Q: Which surface does this minibinder cover on its target, a bacterial TonB C-terminal domain-containing protein?

Target: MNNFILFAGLLFAFLPSCDIANAQDAQSGSLSIFCTAPAVYGKGREESEIAERVNLKTQYFANCYGRNITSGEAREFKVRFRFVIKPAGNVDSVTIVFDGTKNAGFLECMKGIFLQMQFVKIPLNQGDCAVEQSVIFRVL

Starting binder: MKKILKLRHKYKDNGKTIPVYTLLIAPTEEALLELFIEHMKEDFGISEEEAKRLYEELKNGKKYVDFEDSEERIVRVEGEFKQ

Structure prediction before any mutation:
Amino acid sequence: MNNFILFAGLLFAFLPSCDIANAQDAQSGSLSIFCTAPAVYGKGREESEIAERVNLKTQYFANCYGRNITSGEAREFKVRFRFVIKPAGNVDSVTIVFDGTKNAGFLECMKGIFLQMQFVKIPLNQGDCAVEQSVIFRVL
Amino acid sequence: MKKILKLRHKYKDNGKTIPVYTLLIAPTEEALLELFIEHMKEDFGISEEEAKRLYEELKNGKKYVDFEDSEERIVRVEGEFKQ
Repeated sequence: MNNFILFAGLLFAFLPSCDIANAQDAQSGSLSIFCTAPAVYGKGREESEIAERVNLKTQYFANCYGRNITSGEAREFKVRFRFVIKPAGNVDSVTIVFDGTKNAGFLECMKGIFLQMQFVKIPLNQGDCAVEQSVIFRVL
Repeated sequence: MKKILKLRHKYKDNGKTIPVYTLLIAPTEEALLELFIEHMKEDFGISEEEAKRLYEELKNGKKYVDFEDSEERIVRVEGEFKQ
């Protein structure tokens, strides 16, 4: 009885934890991710609040980089996205304003992160809030 | 094991947050320092010598350091080393 529980529990507990580290290891060099101040269009939402919510995603931006950017890409590039935040707090559209990378897989990965962001609900009469966010990647 | 430093900037004099955040990821402590130096030079006009000093203060347990940027403003950078 005890042998089955201990053996099975230990084996399964160890296996899932390595995959995140391995995804990070695909990005073997030094990486800087600089989120510039967002440009905010609309009312009901503050620039600093949006910037802080985007900042929570910087590790996910690094993962997009590590999974999609190969050696030989530019040492520094900028991407700029426009996303629309509904009063309910969900993001309902993301478009590319500037593409400094020419890497479709990376751009789709980044768009997915913005699409999944959640913001605080505000009154419906405040309307939509459009945001343009630049992210600068530097590789040393 | 990668070394990570997460930075948040703030104007000291009025306490107003600069909505600018930076994530630094490097394979070694030495490479992380080099990233920090490059960041401070490129984005704030800080000399290599000053950037090294600020980095050491953060490493030694200060939650933040203050510096004067290229526009002669006093900026507070909050740093968090992560594993």

A: It covers an exposed strand edge and its flanks. The binder's second strand pairs with target Leu31, Ile33 and Cys35 beside a helical surface, while its first helix lies over target Phe34, Arg138 and Leu140. All structures and outcomes here are computed, with nothing measured in a lab.

Q: The first trial changes strand Ala26, which grazes target Ser30, to Asp, and helix Leu35, against target Ser30, Leu31 and Leu140, to Met. Which way does affinity move from the parent, the best design so far?

A: Sharply downward, by prediction. No reliable pose emerges, so contacts cannot explain it, and neither substitution can be singled out.

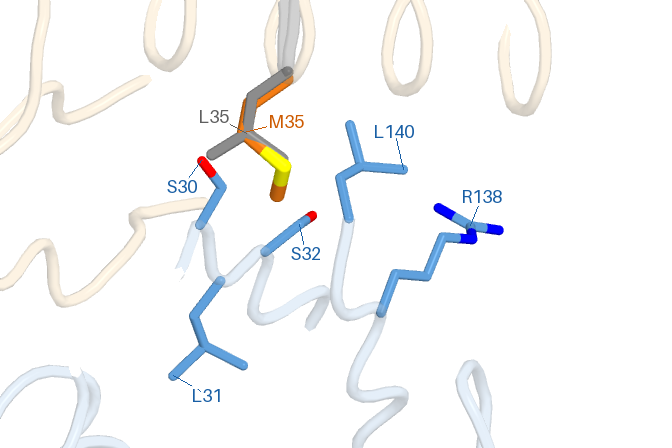
Leu35 to Met, overlaid on the parent's pose, with the old side chain gray, the new orange, and target residues including Ser30, Leu31 and Leu140 blue. Here and below, any dashes link polar atoms that lie close in one sampled model; the text goes by what most predictions agree on, which may be fewer bonds.

Q: Strand Leu23 touches target Ile33, Thr58 and Gln59. How does Leu23 to His change affinity?

A: It is predicted to lower it. Backbone pairing survives, but histidine packs only against target Thr58. A polar ring probably suits this partly hydrophobic site less well.

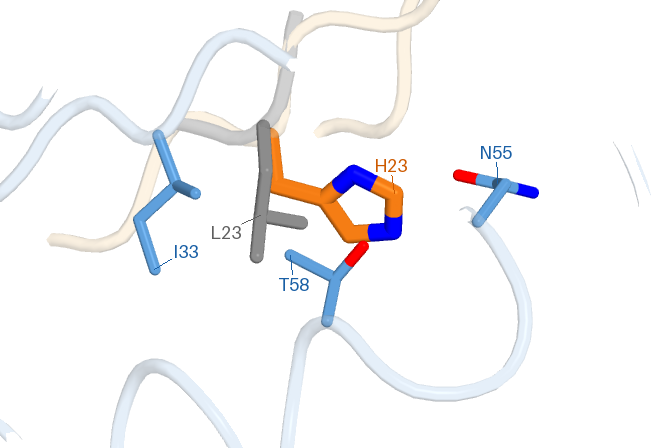
Leu23 to His, overlaid near target Ile33, Asn55 and Thr58.

Q: Does Leu23 to Val, at the same site, bind more tightly?

A: No, modelled binding is weaker, despite new salt bridges elsewhere. Valine also loses packing with target Ile33 and Gln59, suggesting that leucine's reach and shape matter too.

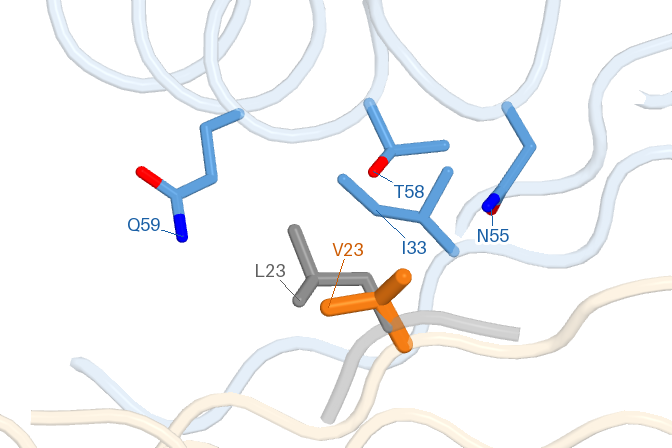
Leu23 to Val near target Ile33, Thr58 and Gln59.

Q: Strand Val20 rests on target Phe34, and helix Ala31 brushes target Ser30. Good or bad for binding: Val20 to Ala with Ala31 to Asp?

A: Good, by prediction, and this becomes the parent. Ala20 meets target Thr36, and Asp31 target Leu140. Binder Phe44 reaches target Phe34, Glu42 touches target Arg138, and Lys16 forms a salt bridge with target Glu47. The smaller alanine may let the helix settle, though neither substitution is tested alone.

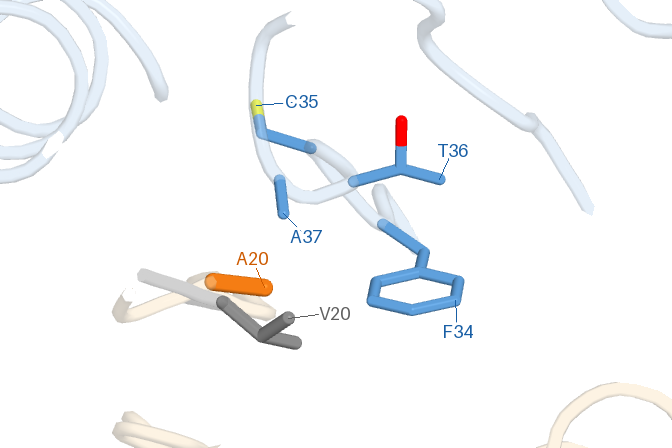
Val20 to Ala near target Phe34 and Thr36.

Q: Strand Tyr21 lies against target Ala51, Glu52 and Asn55. Does Tyr21 to Met give the target a stronger partner?

A: No, a weaker one is expected. Methionine shifts to target Asn55 and Thr58, and binder Phe44 leaves target Phe34. A flexible chain probably covers the target helix less well than a flat ring.

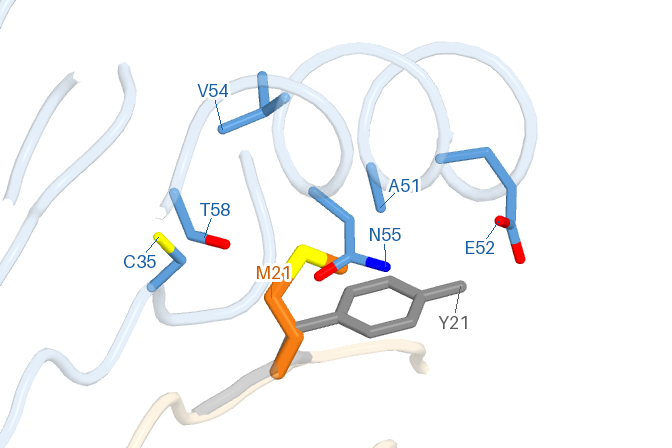
Tyr21 to Met near target Ala51, Glu52, Asn55 and Thr58.

Q: Would Tyr21 to Phe be preferred over the parent?

A: Neither is predicted to bind better, so tyrosine stays. Phenylalanine keeps the same contacts, suggesting that the hydroxyl is dispensable.

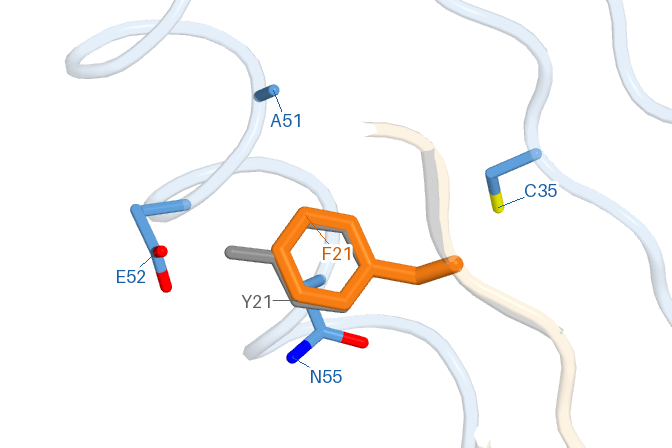
Tyr21 to Phe, overlaid near target Ala51, Glu52 and Asn55.

Q: Ala20 touches target Thr36, and helix Glu34 target Leu140. Which way do Ala20 to Arg and Glu34 to Asp shift affinity?

A: Steeply downward in the prediction. Arg20 moves onto target Phe34, which binder Thr22 and His39 lose, and Asp34 scarcely reaches target Leu140. Crowding by arginine, the shorter acid, or both may be responsible.

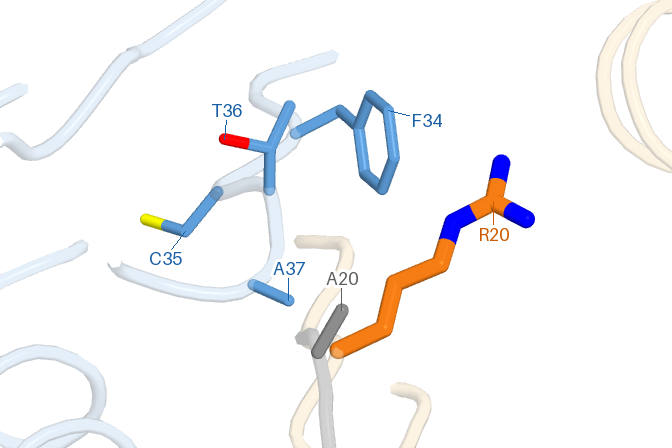
Ala20 to Arg near target Phe34 and Thr36.

Q: Strand Ile25 pairs with target Leu31, while helix Asp43 touches target Phe34 and forms a salt bridge with target Arg138. How do Ile25 to Met and Asp43 to Lys change affinity?

A: Computed affinity falls greatly. Met25 adds packing against target Leu31 and Ala62, but Lys43 loses the salt bridge. Charge reversal beside the arginine is a plausible cause, though not isolated.

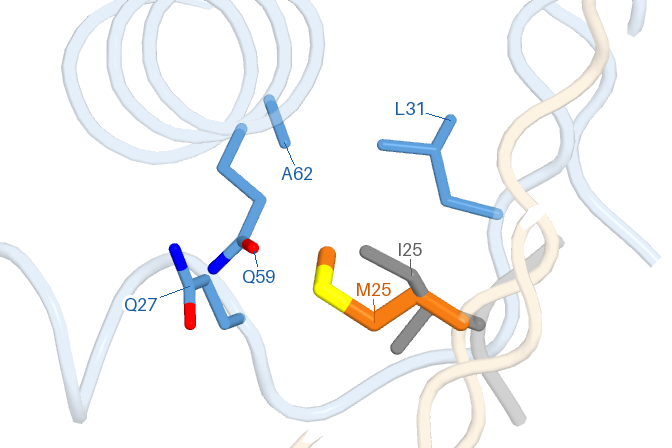
Ile25 to Met near target Leu31 and Ala62.

Q: Strand Thr22 contacts target Phe34, and helix Glu42 target Arg138. Does Thr22 to Ile with Glu42 to Gln bind more tightly?

A: No, predicted binding is far weaker. Ile22 still touches target Phe34, and Gln42 hydrogen-bonds to target Arg138, so local contacts explain little. Lost contacts with target Thr36, Ala37 and Glu47 hint that the binder strand shifts.

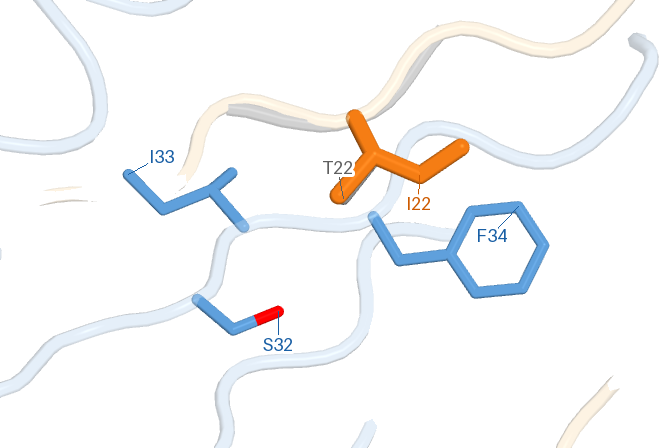
Thr22 to Ile near target Ser32, Ile33 and Phe34.

Q: Lys10, on the first strand, has no lasting target contact. Good or bad for binding: Lys10 to Glu?

A: Good, the prediction says, and it is carried forward. Glu10 makes no lasting contact either, and binder Ile18 loses target Ala37, so contacts do not explain the gain. A longer-range charge effect is possible.

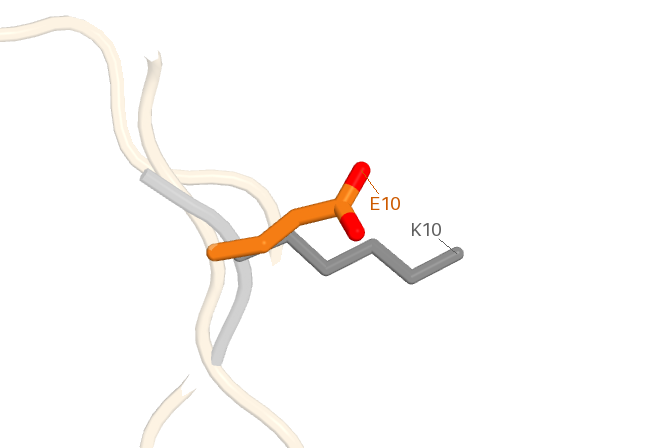
Lys10 to Glu, with no target residue close enough to draw.

Q: Neighbouring Tyr11 also lacks a lasting contact, while Tyr21 covers the target helix. Do Tyr11 to Phe and Tyr21 to Phe make a stronger partner?

A: No, an equivalent one is predicted, and the parent stays. Phe11 remains unengaged, Phe21 keeps its contacts, and binder Arg8 gains a salt bridge to target Glu52. Neither hydroxyl seems important.

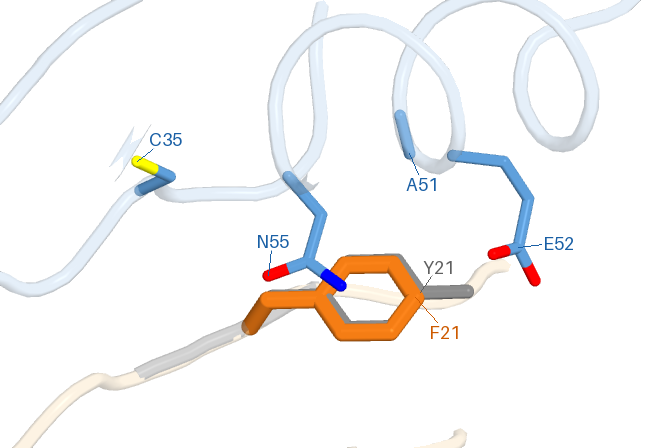
Tyr21 to Phe near target Cys35, Ala51, Glu52 and Asn55.

Q: Strand Pro19 sits against target Ser48. Would Pro19 to Val, again with Tyr21 to Phe, be preferred?

A: No, modelled binding is about equal, so neither is kept. Val19 additionally touches target Ala51, and Phe21 holds its place. Position 19 apparently tolerates another compact side chain.

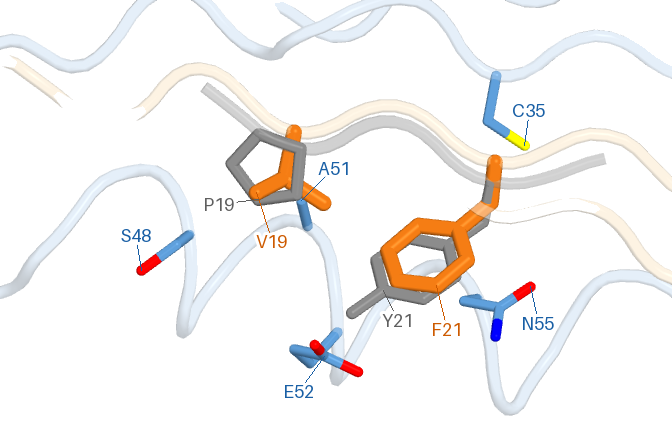
Pro19 to Val and Tyr21 to Phe near target Ser48, Ala51 and Asn55.

Q: In this parent, Tyr21 still covers the target helix and Leu23 packs against target Thr58. Which way do Tyr21 to Met and Leu23 to Tyr move affinity?

A: Downward, by prediction. Tyr23 touches target Ile33 and Thr58, but Met21 loses target Glu52. Methionine was already unfavorable alone, so the missing ring at 21 may account for this.

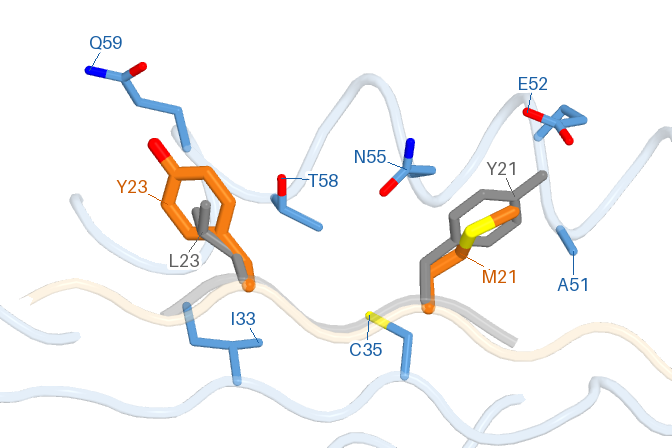
Tyr21 to Met and Leu23 to Tyr near target Ile33, Glu52 and Thr58.

Q: Helix His39 leans on target Phe34. How does His39 to Arg change affinity?

A: It is expected to lower it. Arg39 leaves target Phe34 for target Ser32 and Arg138, probably trading ring packing for repulsion between positive charges.

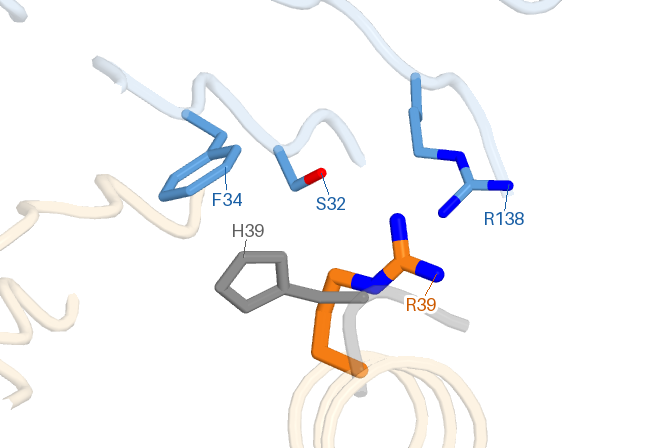
His39 to Arg near target Ser32, Phe34 and Arg138.

Q: Leu23 touches target Thr58, and Leu35 target Ser30, Leu31 and Leu140. Does Leu23 to His with Leu35 to Gln bind more tightly?

A: No, computed binding is much weaker. His23 retains target Thr58, while Gln35 keeps only target Ser30. Histidine alone cost less in an earlier parent, so losing hydrophobic contact with the target leucines likely adds to the damage.

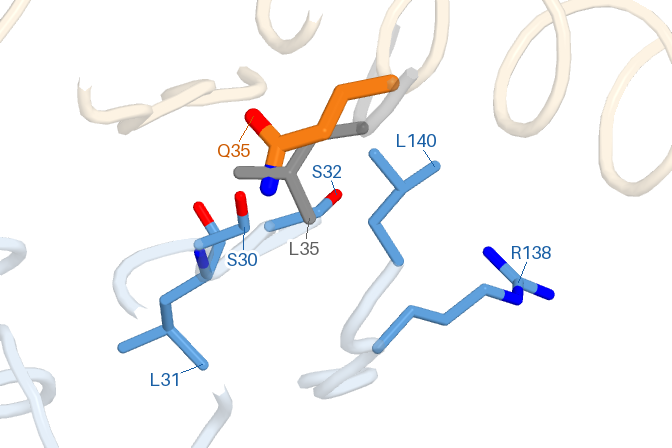
Leu35 to Gln near target Ser30, Leu31 and Leu140.

Q: Glu42 touches target Arg138 and sits near the like-charged target Glu76. Good or bad: Glu42 to Arg?

A: Neither, by prediction, so glutamate stays. Arg42 forms a salt bridge with target Glu76 but remains beside target Arg138, so attraction and repulsion may cancel.

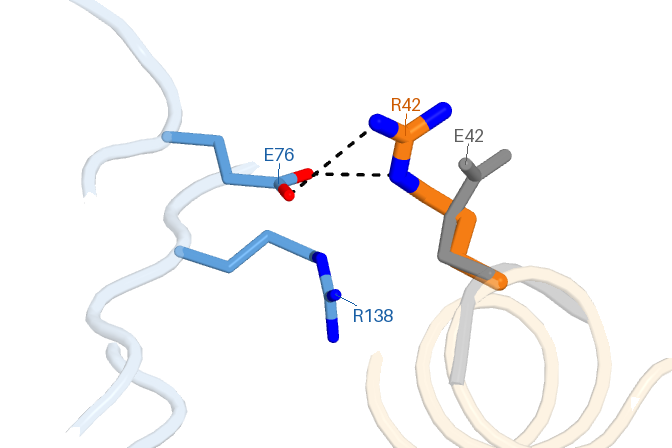
Glu42 to Arg near target Glu76 and Arg138.

Q: Ile25 pairs with target Leu31, and helix Glu38 touches target Arg138. Do Ile25 to Ala and Glu38 to Lys make a stronger partner?

A: No, a comparable one is expected, and the parent stays. Ala25 preserves the backbone pairing, which seemingly needs no large side chain. Lys38 forms a salt bridge with target Glu76 and a hydrogen bond to the backbone of target Val139, though the substitutions could offset each other.

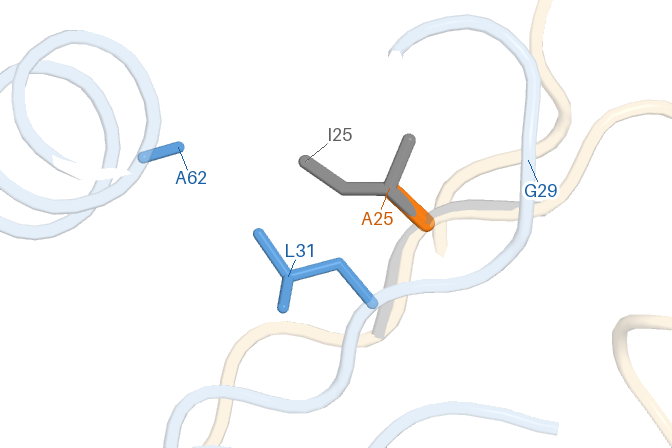
Ile25 to Ala near target Gly29, Leu31 and Ala62.

Q: Which design is best overall?

A: The one carrying Lys10 to Glu, Val20 to Ala and Ala31 to Asp. Its interface is confidently modelled, and it is predicted to bind far better than the start.

Final binder: MKKILKLRHEYKDNGKTIPAYTLLIAPTEEDLLELFIEHMKEDFGISEEEAKRLYEELKNGKKYVDFEDSEERIVRVEGEFKQ

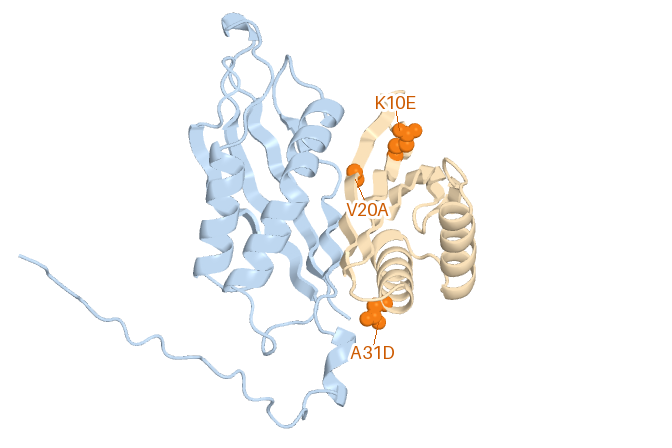
The final complex, with the target pale blue, the binder pale orange and the substituted side chains as orange spheres.

Q: What does this target want from a binder?

A: The predictions favor a strand paired through binder positions 21, 23 and 25, with an aromatic ring at 21, leucine at 23 and probably a small residue at 20. On the helix, they favor Leu35 against target Leu31 and Leu140, His39 against target Phe34, and Asp43 opposite target Arg138, although the evidence at 20, 35 and 43 comes from paired substitutions. Glutamate is favored at 10, for unclear reasons.

They disfavor losing the ring at 21, shortening Leu23, polar replacements for the interface leucines, and positive charge at 39 or probably 43. Positive charge appears tolerated at 38 and 42, where it can reach target Glu76.